# A minibinder against a Leptospira leucine-rich repeat protein

The target was a leucine-rich repeat domain-containing protein from Leptospira noguchii, possibly just one domain of it.

Target sequence: MSFKKFSARNCMLKSIDKGIGKLTQCEILDLSNNEIEALPEEMIYMKSLKELRIQKNRITYFPEFLQDMTSLELIEVGENPIPKENWCKT

The binder was an 82-residue minibinder.

Starting sequence: MEERIKRAKEALKKLKEYIKTNPDYEEINKYADELLEIIGDPAYKVNALLFLLDELEDEEQMEVLIEIFGPKIPGVEVEEDN

Here is the predicted structure of the unmutated complex.
């Protein structure tokens, strides 16, 4: 059985282990309402990922590797300390 | 605090080896209960699961691990694709 959705909301996460990249069949990843400062580059292996919810965290820049994840249809990044000047790198 | 970390690492190592060699669902479930009781902290529980996944190559073993651990970690929800 493959997993469509993996959600870990309100878990006080500050970082995400690189093992998240093993969820290659995952279509929806919800890590909202945590304390995450950065996402692991290993997420590039999530070739089926369509929705990424990372709102309400502590991310200060939009991860550039997300540009290479062509399966993504929705990225929610609201309520993160991303300076407006850093949006140009997307 | 240092003893808890050491116990958690040993429990993770045992579970990883057991999953690779001769997985019995009931035994994996028992080891998961012990590990998550030792850890306590939801953030560490989530990352412990992800750490175990990183050590596996077999999709079926990873699915079993997620099916056992997911319901035991508050805040974690998983949905299967039928």
């Amino acid at each position: 059985m493959s997993f469509k959705k993996f959600s870990a909301r309100n878990c006080m996460l500050k970082s995400i282990d690189k093992g998240i990249g093993k969820l290659t069949q995952c279509e929806i990843l919800d890590l909202s309402n945590n304390e995450i400062e950065a996402l692991p580059e290993e997420m590039i292996y999530m070739k089926s990922l369509k929705e990424l919810r990372i709102q309400k965290n502590r991310i200060t820049y939009f991860p550039e590797f997300l540009q290479d994840m062509t399966s993504l249809e929705l990225i929610e990044v609201g309520e993160n300390p991303i300076p407006k000047e850093n949006w140009c790198k997307t | 605090m240092e003893e808890r970390i050491k116990r958690a690492k040993e429990a993770l190592k045992k579970l990883k080896e057991y999953i690779k060699t001769n997985p019995d669902y009931e035994e994996i479930n028992k080891y998961a209960d012990e590990l998550l009781e030792i850890i306590g902290d939801p953030a560490y529980k989530v990352n412990a699961l992800l750490f175990l996944l990183d050590e596996l190559e077999d999709e079926e073993q990873m699915e079993v691990l997620i099916e056992i651990f997911g319901p035991k970690i508050p805040g974690v929800e998983v949905e299967e694709d039928n």

The site covered the target's N-terminal stretch: a strand from K4 to A8, its flanking loops, and a helical segment around K18 to K22. The starting binder laid its own strand alongside the target's and covered the rest with helices 3 and 4. Nothing here was measured; every structure and outcome is a prediction. Each mutant was compared with its parent, the best design up to that point. Mutations always refer to the binder.

## The helices and the strand edge

With E2->S, F51->A, E59->Q and E63->N in place, the binder plausibly bound better in the model. In helix 4, E63 had packed against target M1 and F3 and hydrogen-bonded to the S2 backbone. N63 kept F3 and bonded to the M1 backbone instead, an interaction that suits an amide. Q59 grazed target T24 as well as Q25, A51 stayed marginal, and position 2 made no lasting contact. No single mutation could be credited, and all four were carried forward.

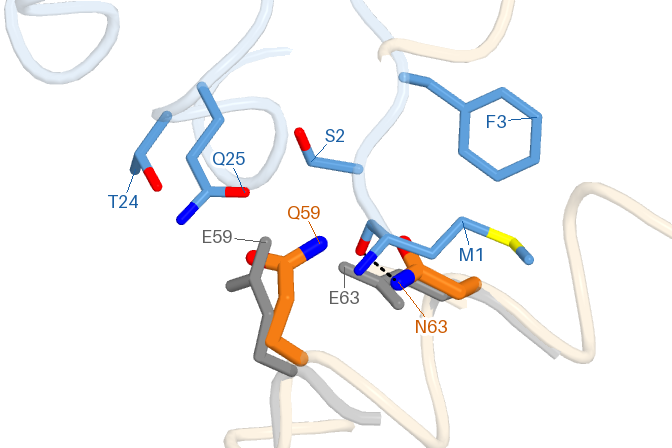
E63->N and E59->Q near target M1, S2, F3, T24 and Q25, with old side chains gray, new ones orange and target residues blue. Each close-up shows one of several predicted models, with close polar atoms joined by dashes; the text follows the consensus of the predictions, so the two can differ.

N47->D, D54->N, L56->E and E79->W probably left the binder binding far less tightly, according to the prediction. N47, in helix 3, had hydrogen-bonded to the backbone of target S15 and D17. Aspartate, which cannot donate such bonds and shares D17's charge, hardly reached either. The salt bridges from binder D54 to target K18 and binder E57 to target K22 also vanished, while E56 and W79 kept their backbone bonds. The parent stayed.

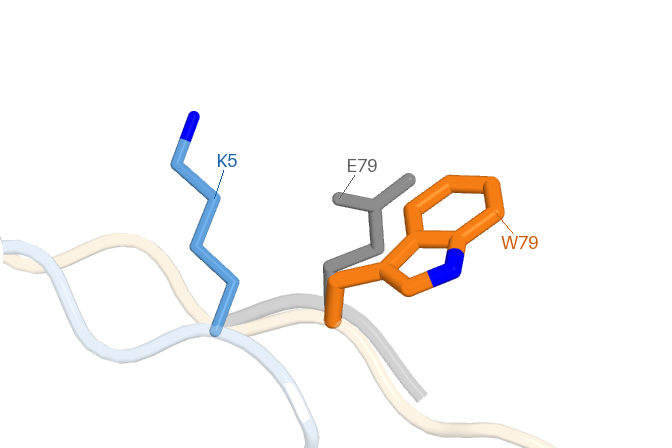
E79->W beside target K5.

The A43->L, N63->M mutant's predicted engagement with the target faded. A43, in helix 3, had made a backbone hydrogen bond with target C11 and nestled against L13. Leucine lost both and touched M12 instead, suggesting too little room for it. M63 lay against target S2 and F3 but gave up the bond to M1. Neither was kept.

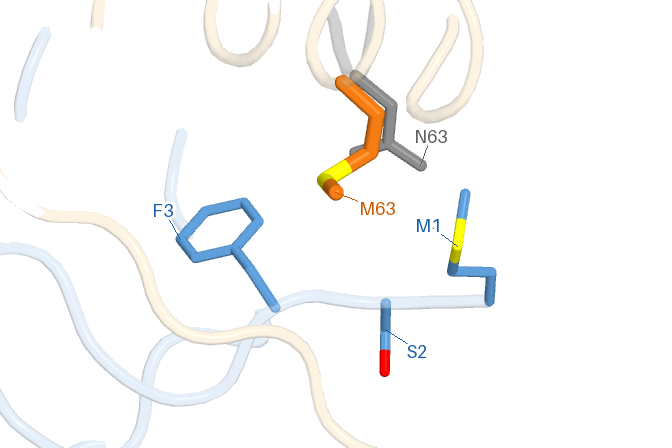
N63->M beside target M1, S2 and F3.

P42->T with D81->S left the predicted hold on the target about as it was. In helix 3, P42 had touched target C11 and M12, whereas threonine touched only C11. Just beyond the binder's strand, S81 kept its backbone bond with target S2 and added another hydrogen bond to it. Binder E57 lost its salt bridge, so gains and losses may have cancelled. The parent was retained.

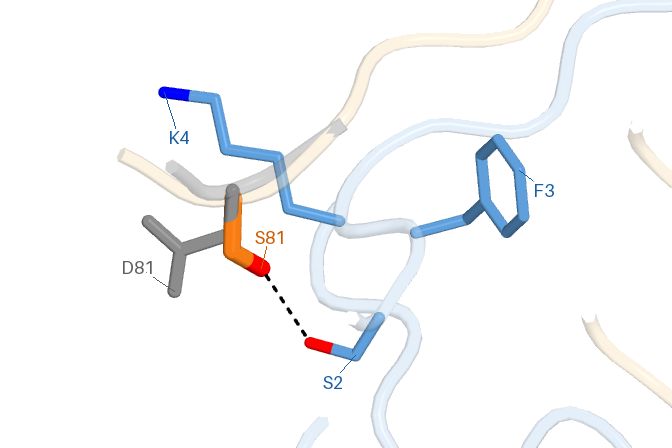
D81->S beside target S2, F3 and K4.

## Around target K22 and the N-terminus

Next came M62->I and V64->L, both in helix 4, which helped predicted binding. I62 rested on target K22 as methionine had, and position 64 had no steady contact before or after. The gains appeared nearby: binder Q59 hydrogen-bonded to target T24, and binder I66 reached target L23. The pair may have seated the helix more snugly, and this mutant became the parent.

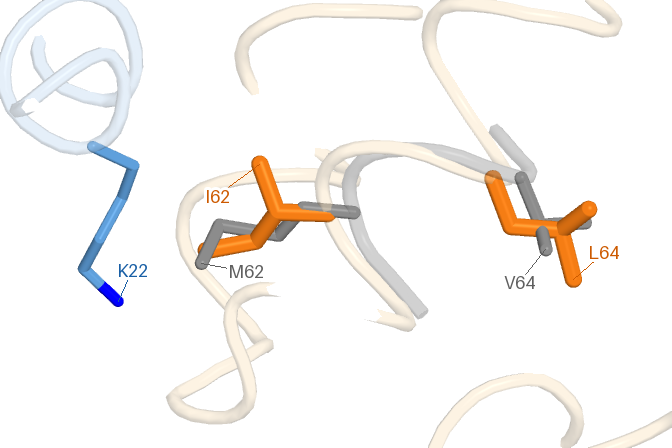
M62->I and V64->L, with target K22.

Binding was computed for N47->K, L53->Y, E57->V and E80->Q, which hurt it greatly. The binder adopted a different pose. K47 and Q80 had no steady partners, whereas N47 had bonded to the target backbone and E80 had lain against target M1 and F3. L53's packing and E57's salt bridge, both with target K22, gave way to Y53 on target F6 and V57 on F3. Losing several anchors together probably allowed the shift, and the mutant was dropped.

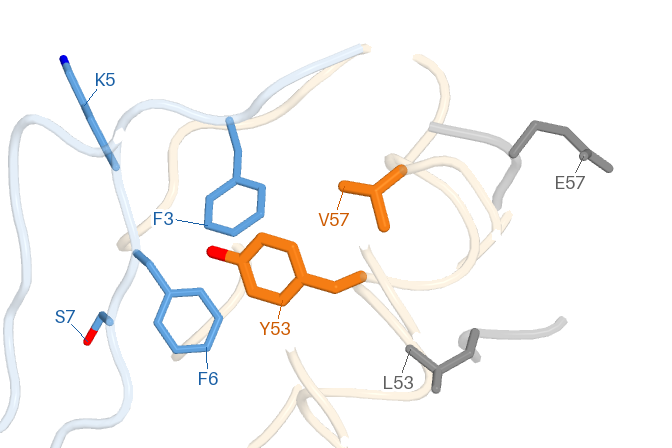
L53->Y and E57->V near target F3, K5, F6 and S7, with the old binder laid onto the new pose.

With I5->E and D81->S, the modelled binder plausibly bound better. S81 again added a hydrogen bond to target S2, while giving up the contact with K4 that D81 made in this parent. Position 5, in helix 1, had no steady target contact. Because D81->S had brought no net gain alongside P42->T, the contacts did not settle which mutation mattered. Both entered the parent.

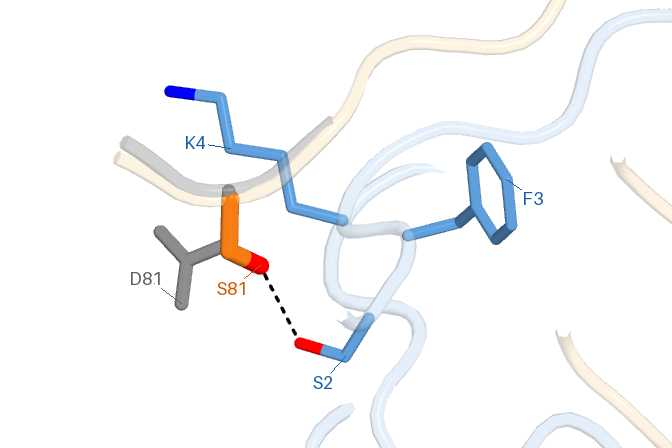
D81->S with target S2, F3 and K4.

E80->I and S81->L probably loosened binding, the model suggested. I80 covered target M1 and F3 much as glutamate had. L81 leaned on target K4 but lost both hydrogen bonds with S2, so the end of the binder's strand may have been less well secured. The parent stood.

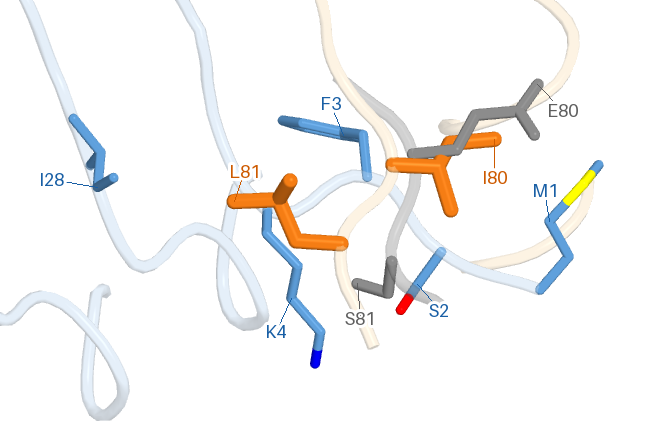
E80->I and S81->L near target M1, S2, F3, K4 and I28.

The computed engagement of the P42->D, L53->Y, N63->Y, E79->Q mutant fell sharply. D42 only brushed target C11, losing proline's packing there and on M12. Y53 spread over target G19, K22 and L23, and Y63 traded the M1 backbone bond for one to Q25. Q79 kept the strand pairing but stopped packing on target K5. The tyrosines touched more residues, yet their bulk may have disturbed the fit, as binder D54 and Q59 each lost a packing contact. None was kept.

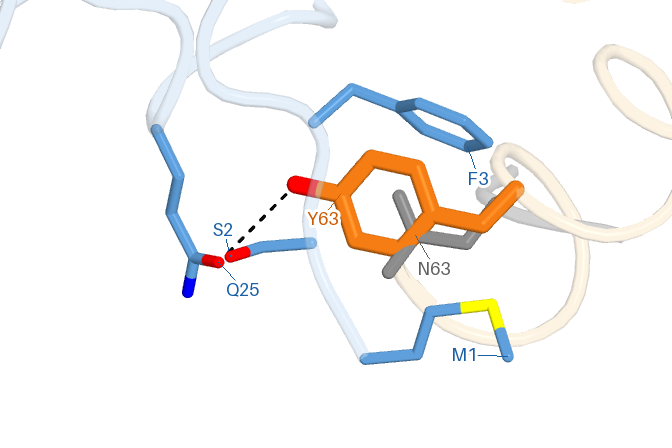
N63->Y among target M1, S2, F3 and Q25.

## The face of helix 3 and its neighbours

L53->D with Q59->I left the predicted hold far looser than the parent's. No reliable pose emerged, so the new contacts were unknown. In the parent, L53 packed on target K22, and Q59 bonded to T24 and lay against Q25. Aspartate offers little nonpolar surface, and isoleucine's side chain cannot hydrogen-bond, so either could have contributed. Both were discarded.

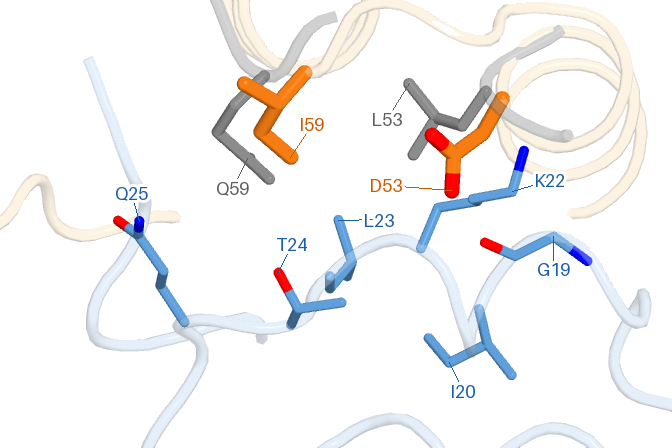
L53->D and Q59->I, with target G19, I20, K22, L23, T24 and Q25.

Then came L50->K and N63->V, which badly hurt predicted binding. Again the model could not place the binder with confidence. L50 had sat against target D17, G19 and I20, where lysine would probably have had to bury its charge. Valine could not reproduce N63's side-chain bond to target M1 either. The parent was unchanged.

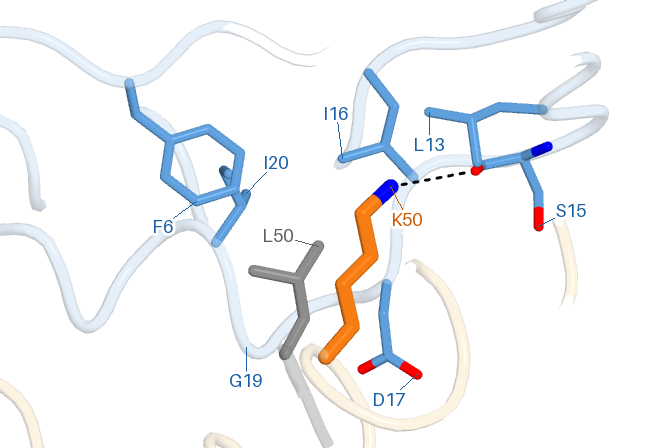
L50->K, with target F6, L13, S15, I16, D17, G19 and I20.

Binding was modelled for L49->F, L56->Y, E79->R and S81->K, which weakened it greatly. F49 still packed on target F6, and Y56 kept the backbone bond to K22. The strand pairing survived too, but R79 sat close to target K5 and K81 close to target K4, with the extra bond to S2 gone. Repulsion between positive charges was a likely cause, and the mutant was set aside.

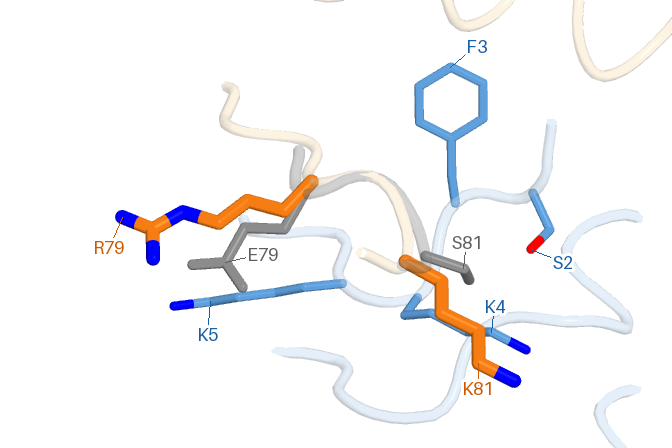
E79->R and S81->K beside target S2, F3, K4 and K5.

With V46->L, L53->W, I62->Y and V78->Y, the binder was expected to bind far worse. It had no trustworthy pose. In the parent, V46 fitted against target A8, C11 and L13, L53 and I62 against K22, and V78 against F3 and F6. Every replacement was larger, so crowding was a reasonable explanation, though no one position could be blamed. None was carried forward.

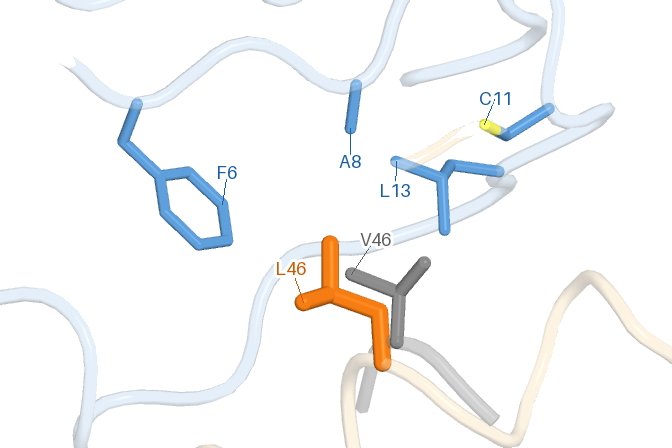
V46->L, with target F6, A8, C11 and L13.

## The end of helix 3 and the loop beyond

A51->S, D54->N, D58->N and E60->K probably left the modelled binder binding just as tightly. N54 still packed on target K18 and G19. It lost the K18 salt bridge and a hydrogen bond with K22, but also removed a negative charge from beside target D17, perhaps a fair exchange. S51 remained marginal, and positions 58 and 60 had no steady contacts. This suggested that D54->N alone had not caused the earlier large loss. The parent stayed.

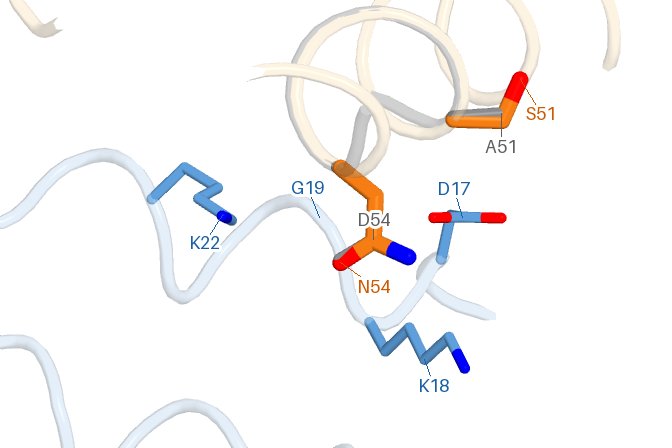
D54->N and A51->S near target D17, K18, G19 and K22.

The L56->R, E57->D mutant's predicted engagement remained about steady. Loop position 56 bonded to target K22 through its backbone, as it had with every side chain tried. The shorter D57 still formed the K22 salt bridge. With both interactions preserved and no clear gain, the parent was kept.

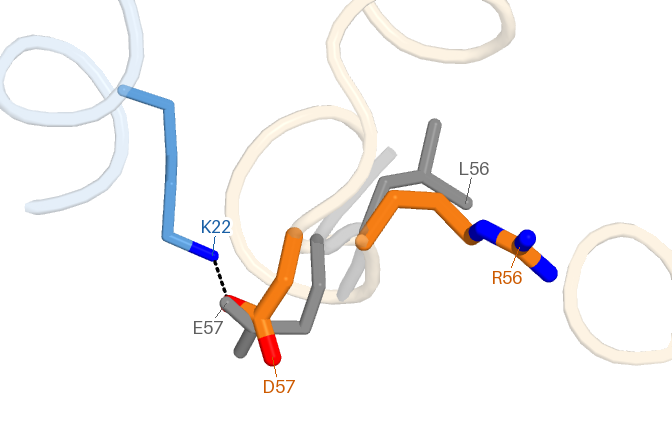
L56->R and E57->D beside target K22.

D54->V, Q59->L, N63->K and E79->Q left the computed hold looser. V54 retained only its packing on target K18, and L59 lost the hydrogen bond to T24. K63 still bonded to the target's M1 backbone, while Q79 again lost its packing on K5. Replacing two polar side chains with nonpolar ones may explain the decline. These mutations were not adopted.

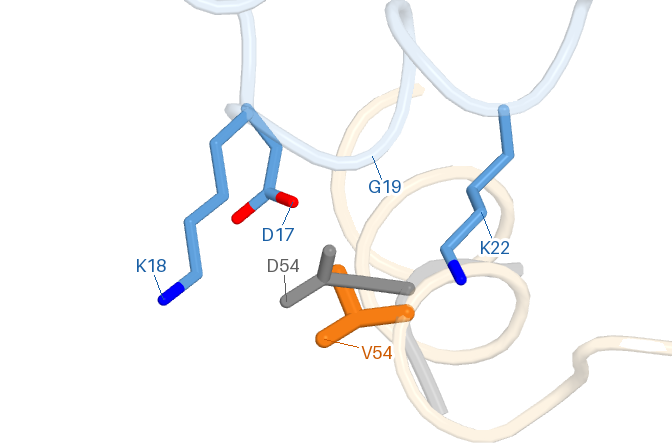
D54->V near target D17, K18, G19 and K22.

## What the target wants

The best design carried E2->S, I5->E, F51->A, E59->Q, M62->I, E63->N, V64->L and D81->S. It was predicted to bind far better than the start, with a confidently modelled interface.

Final sequence: MSEREKRAKEALKKLKEYIKTNPDYEEINKYADELLEIIGDPAYKVNALLALLDELEDQEQINLLIEIFGPKIPGVEVEESN

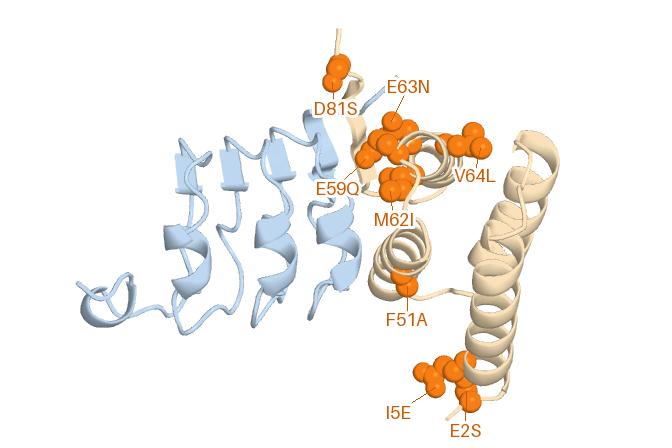
The final complex, with the target pale blue, the binder pale orange and side chains that differ from the start as orange spheres.

The predictions favored a binder strand whose backbone, at positions 77, 79 and 81, paired with target S7, K5, K4 and S2. They also favored compact nonpolar side chains: binder P42, A43 and V46 around target C11 and L13; L49, V76 and V78 on F6; L50 on G19 and I20; and L53 and I62 on K22.

Around that core, the preferred binder residues were polar: N47 for the backbone of target S15 and D17, Q59 for T24, N63 for M1, S81 for S2, and an acid at 57 for K22. Position 54 accepted aspartate or asparagine, and 56 appeared tolerant.

Because mutations came in groups, the warnings are inferences. The predictions argued against enlarging the core side chains, placing charges at 47, 50 or 53, removing the polar groups at 59 and 63, and setting positive residues opposite target K4 and K5.